User: The target is a DUF1573 domain-containing protein from Odoribacteraceae: MYKIILSLLCILGYSCTAPKPDLVLSTSIYDFGILETNHIYKGAVIIKNAGKGVLKIQAVDPDCSCTDVSVTKKELSAGDTCLLKFIYNTHLKSGKYENYICITANTDSLVHILQINSLVDL

The starting antibody Fv, numbered sequentially along each chain, is: VH: EVQLVESGPGLVKPSETLSLTCTVSRFSISSDSWTWIRQPPGKGLEWIGGISSSGSTTYSSWAKSRVTISVDTSKNQFSLKLSSVTAADTAVYYCARFRDWDLDDPSGIDLWGQGTLVTVSS VL: DIQMTQSPSSLSASVGDRVTITCQSIKSKNPIPVGWYQQKPGKAPKLLIYETFSLQSGVPSRFSGSGSGTDFTLTISSLQPEDFATYYCAGEFSGPYWVTFGQGTKVEIK

Here is the predicted structure of the unmutated complex.
């Protein structure tokens, strides 16, 4: 009796698929606030694998040569975390800026975006 | 083993400039980042500012108007000047290494001097 | 300006106790990596945990760090006699600043 019930639960899709990773950023927007021009500023956000599969971070790409980026781990087991670290250079900047870091991973979503905001020399 | 030693006057008169030097031994000062931290008697730690391996300086908001941090690579030293001192500037002053101006290196203040007490007599 | 607020300001504990110290970033929209430092009277601080989760070389494994959002925790799984000290959290990469310290937590013998 219960063996048939267990088989029906599997057919209903409770555990028949391969475990999937799920990349979660601690924030999608990082706001540096008011900055001075011609300085270097550091920031970080937490990447968490909220899924059941192994998360593989394949690339991290900034939109500007003003930004350098790295991750502290490229593979995260289920529930594991790492840091996305970045350095932002305000050389010759003045005004309001929105910059982006593109994170490519083995997730159903192809790309994950971190937006970086700053107000330079105001 | 790397050592940091603070040196400078232990007594400074109000309105004068507090001047401290940190001498770094057995490690090149030009390959890392360096910082000053103070601790008023019986109180907590307060970050003052730092200087990167590239020579870029960053200061806490209260320090910007009164503090200059500089490096002398020929003497393997970095310095702190704090102008217009008052009794509130009485503290133990620490020099320290803040590792990680490079995205691939770990962060943290991992090397500290023993500290030097500076008293501002009013 | 970002502030780091520690809780509690002091605690009393016995050898063998599990000790938990919390730190919260205030006025920050951003998660920040956190360092944890130990300071004994008359001594310079010593780094325990860097980048929120990572144990510094030479630090006993009874120390651990965790973080979620703006809340961060230092845990001592089994307090030892040498662990009675003041502990500071520090927000690293605190926006325009390199580091911002919490006000400290004194761990005393019960």
């Amino acid at each position: 009796m219960y063996k048939i019930i267990l088989s029906l639960l599997c057919i209903l899709g409770y555990s028949c698929t391969a475990p999937k990773p799920d990349l979660v950023l601690s924030t999608s927007i990082y706001d540096f606030g008011i900055l001075e021009t011609n300085h270097i500023y550091k920031g970080a956000v937490i990447i968490k694998n909220a899924g059941k599969g192994v998360l593989k971070i394949q690339a991290v790409d900034p939109d500007c040569s003003c930004t350098d980026v790295s991750v502290t781990k490229k593979e995260l087991s289920a529930g594991d975390t790492c840091l996305l670290k970045f350095i932002y250079n305000t050389h010759l900047k003045s005004g309001k800026y929105e910059n982006y870091i593109c994170i490519t991973a083995n997730t159903d979503s192809l790309v994950h975006i971190l937006q970086i905001n700053s107000l330079v020399d105001l | 083993e790397v050592q940091l030693v603070e040196s400078g006057p232990g007594l400074v008169k109000p309105s004068e400039t507090l001047s401290l030097t940190c001498t770094v031994s057995r490690f090149s000062i030009s390959s890392d980042s360096w910082t000053w931290i103070r601790q008023p008697p019986g109180k907590g730690l307060e970050w003052i500012g730092g200087i990167s391996s590239s020579g870029s300086t960053t200061y806490s908001s209260w320090a910007k108007s009164r503090v200059t941090i500089s490096v002398d690579t020929s003497k393997n030293q970095f310095s702190l000047k704090l102008s217009s001192v008052t009794a509130a500037d009485t503290a133990v002053y620490y020099c320290a290494r803040f590792r990680d101006w490079d995205l691939d290196d770990p962060s943290g203040i991992d090397l500290w001097g023993q500290g030097t007490l500076v008293t501002v007599s009013s | 300006d970002i502030q780091m607020t520690q809780s509690p300001s002091s605690l009393s504990a016995s050898v063998g106790d599990r000790v938990t110290i919390t730190c919260q970033s205030i006025k920050s929209k951003n998660p920040i990596p956190v360092g944890w430092y130990q300071q004994k009277p008359g001594k310079a601080p010593k780094l325990l945990i860097y980048e929120t989760f990572s144990l510094q070389s030479g630090v006993p494994s009874r120390f651990s760090g965790s973080g979620s959002g703006t809340d961060f925790t230092l845990t001592i799984s089994s307090l030892q006699p040498e662990d009675f000290a003041t502990y500071y959290c520090a927000g690293e990469f605190s926006g325009p600043y390199w580091v911002t310290f919490g006000q400290g937590t004194k761990v005393e013998i019960k």

Reply: All structures and effects on binding described here are computed predictions, not measurements.

User: What does heavy-chain S56G with light-chain N30Y do?

Reply: The pair is computed to be unfavorable, so the starting design remains the baseline. In CDR-L1, the tyrosine keeps the asparagine's contact with target Y30 and its hydrogen bond to the target D31 backbone. It also reaches target T27, which light-chain P31 stops touching. Heavy-chain position 56 has no lasting target contact either way, and neither replacement can be singled out.

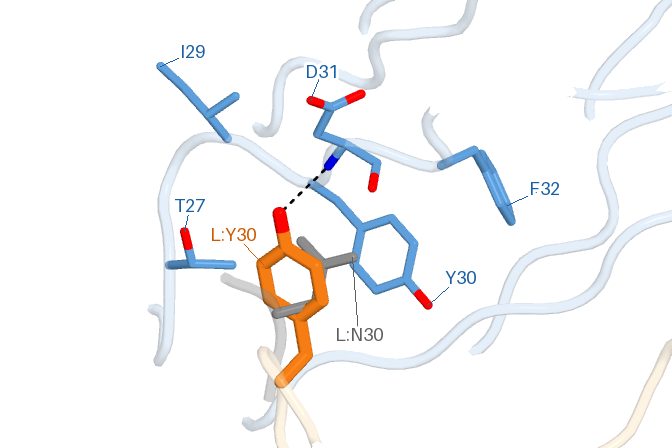
Light-chain N30Y near target T27, Y30 and D31, with the old side chain gray, the new one orange and target residues blue. These views use one predicted model apiece and draw its polar contacts as dashes; the discussion ignores those that don't recur across predictions.

User: What about light-chain P96I in CDR-L3?

Reply: It is computed to be neutral and is not kept. The proline rests against target Y41, whereas isoleucine finds no stable partner. Light-chain F53 meanwhile picks up target C82, so either the proline's contact matters little or its loss is offset.

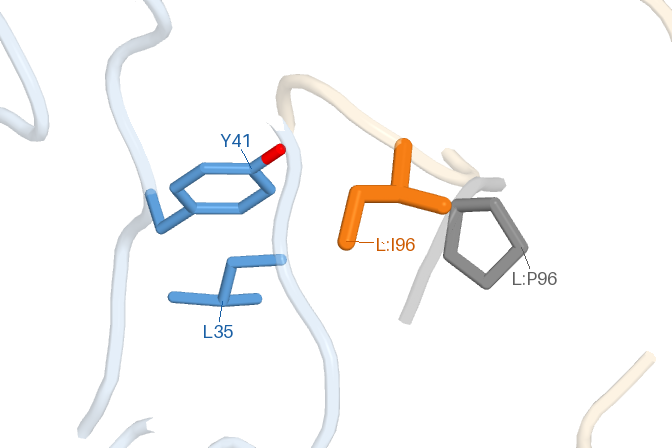
Light-chain P96I with target L35 and Y41, the old binder overlaid on the new pose.

User: And light-chain P33L in CDR-L1?

Reply: This variant is expected to be a stronger binder and becomes the baseline. Proline touches target A44, while leucine meets target L83, and the pose shifts. Light-chain I32 settles against target G43 and A44, and light-chain F53 reaches target C82. Light-chain N30 loses target Y30 and D31, and light-chain P31 loses target T27. The new nonpolar contacts plausibly outweigh those losses.

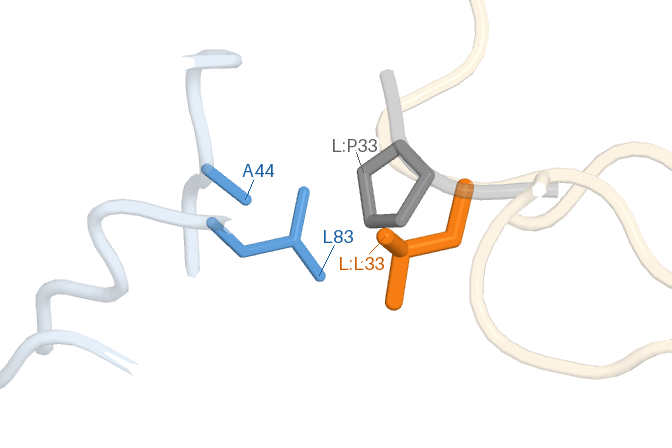
Light-chain P33L with target A44 and L83.

User: What happens with light-chain F53A?

Reply: A weaker binder is expected, and F53 stays. Its CDR-L2 ring covers target I46, T81, C82 and L83, and alanine holds none of them. This largely nonpolar strand surface seems to need a bigger side chain to bury it.

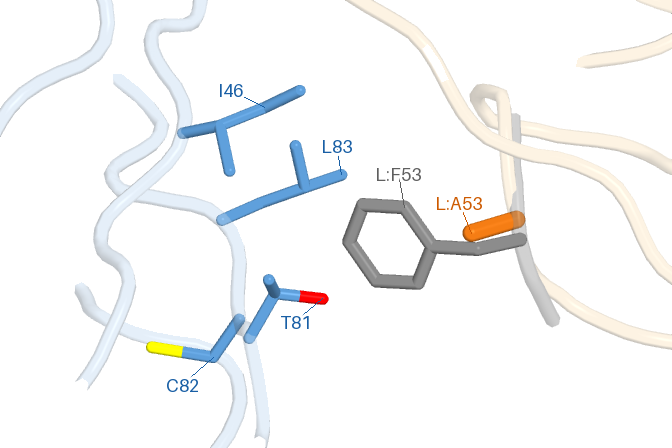
Light-chain F53A with target I46, T81, C82 and L83.

User: How does heavy-chain S53D with light-chain G95N fare?

Reply: Computed binding is about the same, so the baseline stands. In CDR-L3, glycine only grazes target Y41, while asparagine lies against it. Heavy-chain position 53, in CDR-H2, has no regular target contact as serine or aspartate.

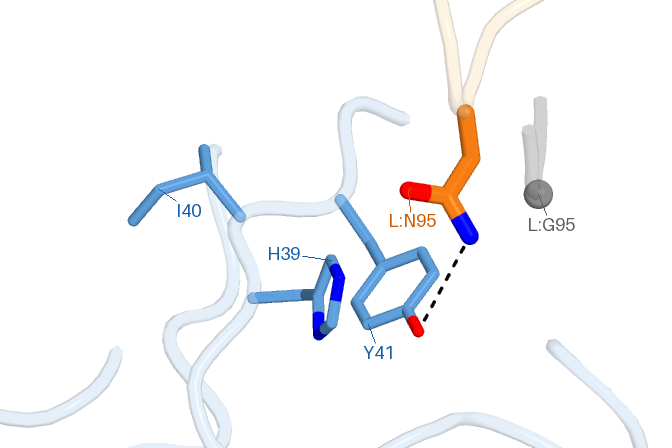
Light-chain G95N with target H39, I40 and Y41.

User: What does heavy-chain D105G do in CDR-H3?

Reply: The replacement is computed to be neutral and is set aside. Aspartate and glycine both make a backbone hydrogen bond with target K85, which suggests that the acidic side chain adds little.

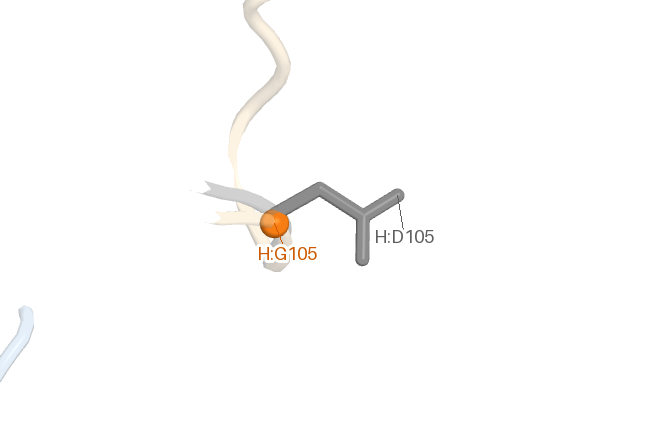
Heavy-chain D105G, with no target residue near enough to draw.

User: And light-chain L33E?

Reply: This is computed to be unfavorable, so leucine stays. Glutamate trades the contact with target L83 for a salt bridge to target K85. Light-chain I32 gains target K42, but heavy-chain D100 loses its salt bridge to that lysine, and heavy-chain D102 its backbone hydrogen bond with target K85. The new charge pair apparently cannot repay the lost nonpolar contact and the disturbed CDR-H3.

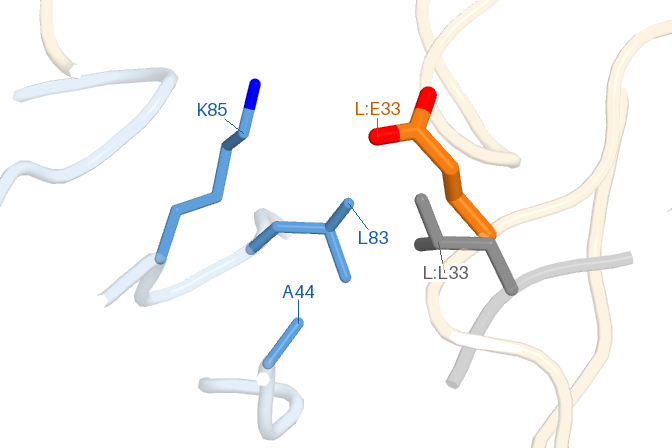
Light-chain L33E with target A44, L83 and K85.

User: What about heavy-chain D32E with light-chain G95N?

Reply: Neither a stronger nor a weaker binder is expected, and the baseline is unchanged. The asparagine now touches target Y41 and K42 and hydrogen-bonds to the K42 backbone. However, light-chain I32 leaves target G43 and A44, and light-chain F53 leaves target C82, so gains and losses may cancel. Heavy-chain position 32, in CDR-H1, engages the target in neither form.

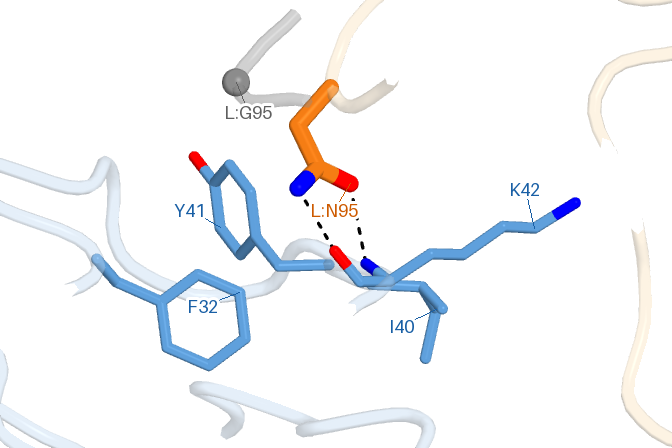
Light-chain G95N with target F32, I40, Y41 and K42.

User: How about heavy-chain D105R with light-chain E51A?

Reply: Together they are computed to be neutral, and neither is kept. Arginine retains the backbone hydrogen bond with target K85 despite the reversed charge. In CDR-L2, alanine gives up the glutamate's salt bridge to target K85 and only brushes target L83. Light-chain I32 and F53 also lose contacts, while heavy-chain L103 gains target S70, and light-chain K29 and N30 gain target D31 and Y30, respectively. The salt bridge looks dispensable in this combination.

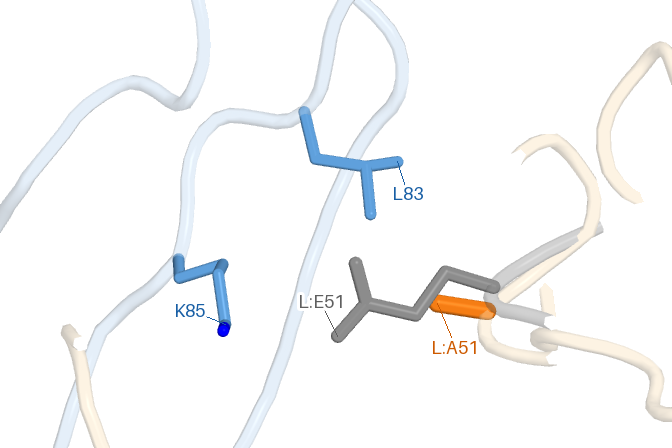
Light-chain E51A with target L83 and K85.

User: What comes of heavy-chain S33N with light-chain Y97P?

Reply: The pair is computed to be favorable, and both enter the baseline. Neither position, in CDR-H1 and CDR-L3 respectively, holds a target contact before or after, so contacts do not explain the gain. Proline might stiffen its loop helpfully, but the two replacements cannot be separated.

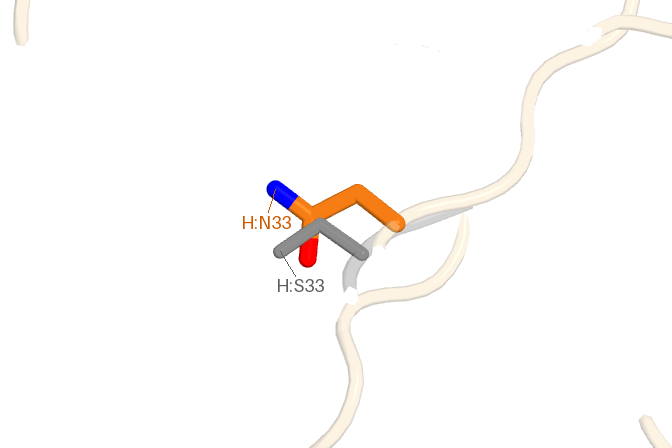
Heavy-chain S33N, with no target residue within drawing range.

User: And light-chain I32Q in CDR-L1?

Reply: A much weaker binder is expected, so isoleucine stays. It lies against target G43 and A44, whereas glutamine makes no lasting contact, and light-chain F53 loses target C82. A polar amide probably suits those small residues poorly. Yet the same contacts vanish in earlier neutral variants, so isoleucine may also support the loop's shape.

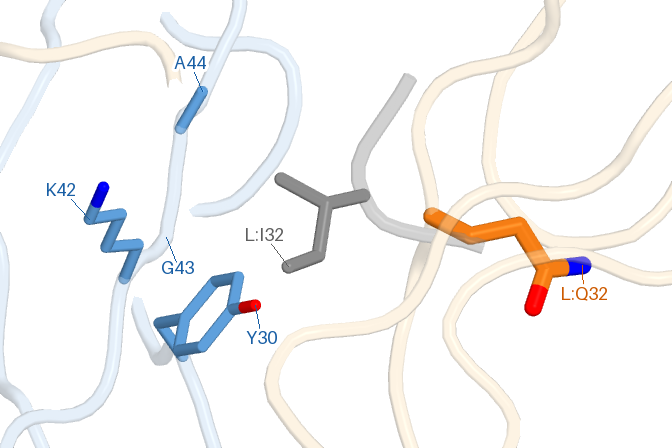
Light-chain I32Q with target Y30, K42, G43 and A44.

User: What does heavy-chain L103Q with light-chain E51D do?

Reply: This variant is computed to be strongly unfavorable and is dropped. The CDR-H3 leucine nestles among target D68, V69, K85, F86 and I87. Glutamine touches only target V69 and S70, though the backbone hydrogen bond with S70 survives. The aspartate keeps the salt bridge to target K85 but swaps target L83 for T72. Heavy-chain W101 and D102 lose their backbone hydrogen bonds with target K42 and K85, respectively. Losing leucine's nonpolar fit is the likelier cause, though it is not isolated.

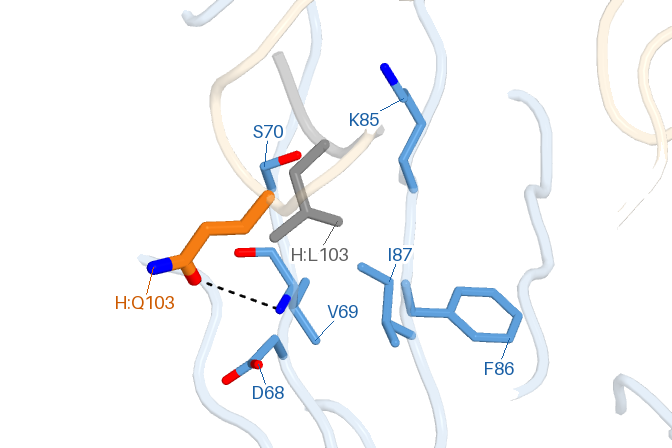
Heavy-chain L103Q with target D68, V69, S70, K85, F86 and I87.

User: How does heavy-chain W101I with light-chain G95N turn out?

Reply: It is expected to be a stronger binder and becomes the baseline. In CDR-H3, isoleucine preserves tryptophan's contacts with target K42, G43 and K85, including the backbone hydrogen bond with K42. Unlike the glycine, asparagine meets target Y41 and hydrogen-bonds to the K42 backbone, while light-chain S94 loses its bond to that backbone and light-chain I32 loses target G43. The earlier pairings of G95N are neutral, which hints at a role for isoleucine, but the credit stays with the pair.

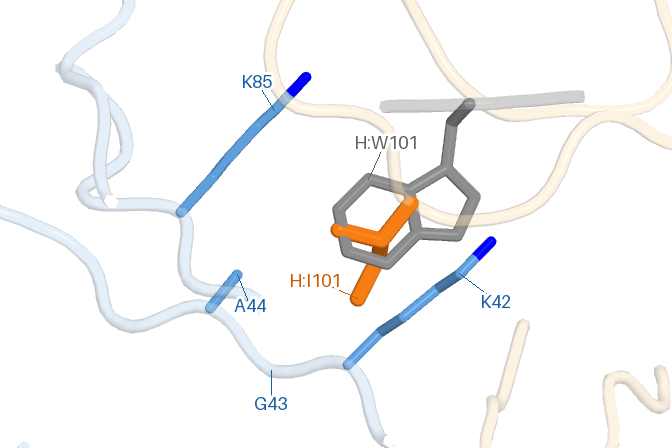
Heavy-chain W101I with target K42, G43, A44 and K85.

User: What about heavy-chain I101W/D102G?

Reply: The combination is computed to be unfavorable, and the baseline holds. Tryptophan makes the same contacts as isoleucine, and glycine keeps the backbone hydrogen bond with target K85. Only light-chain F53's contact with target C82 disappears, which explains little. The bulkier ring may fit less well, or glycine may loosen CDR-H3.

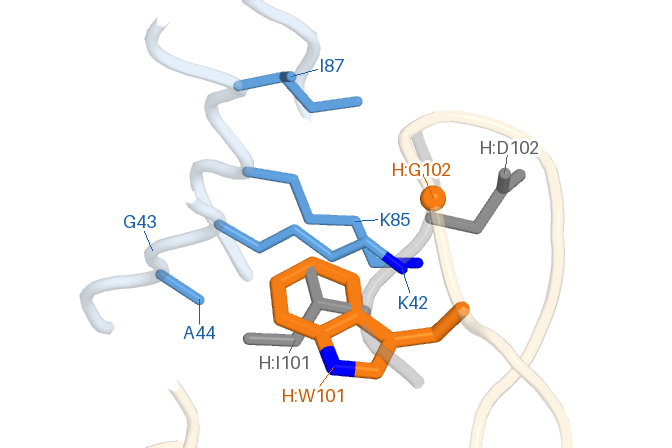
Heavy-chain I101W/D102G with target K42, G43, A44, K85 and I87.

User: Which design is best overall, and what does this target want?

Reply: The best carries heavy-chain S33N/W101I and light-chain P33L/G95N/Y97P. It is expected to be a much stronger binder than the starting design, and its interface is confidently predicted.

Its sequence is: VH: EVQLVESGPGLVKPSETLSLTCTVSRFSISSDNWTWIRQPPGKGLEWIGGISSSGSTTYSSWAKSRVTISVDTSKNQFSLKLSSVTAADTAVYYCARFRDIDLDDPSGIDLWGQGTLVTVSS VL: DIQMTQSPSSLSASVGDRVTITCQSIKSKNPILVGWYQQKPGKAPKLLIYETFSLQSGVPSRFSGSGSGTDFTLTISSLQPEDFATYYCAGEFSNPPWVTFGQGTKVEIK

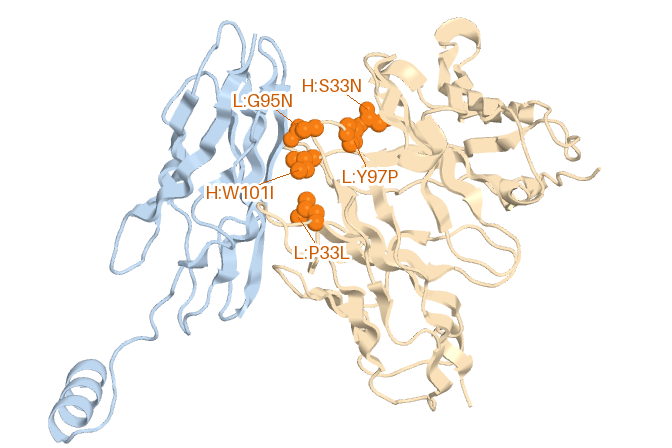
The final complex, with the target pale blue, the binder pale orange and side chains that differ from the start as orange spheres.

The predictions favor nonpolar side chains against the target's strands: light-chain L33 on target L83, light-chain F53 across target I46 and T81 to L83, and probably heavy-chain L103 beside target V69, F86 and I87. They also favor isoleucine at light-chain 32, although it has no firm target contact in the final design.

Around this core, CDR-H3 makes backbone hydrogen bonds with target K42, S70 and K85, and heavy-chain D100 pairs with target K42. Heavy-chain I101 with light-chain N95 suits the stretch from target Y41 to G43, while heavy-chain 105 tolerates very different side chains.

The predictions argue against shrinking light-chain F53, putting glutamine at light-chain 32 or probably heavy-chain 103, and trading light-chain L33's nonpolar contact for a salt bridge.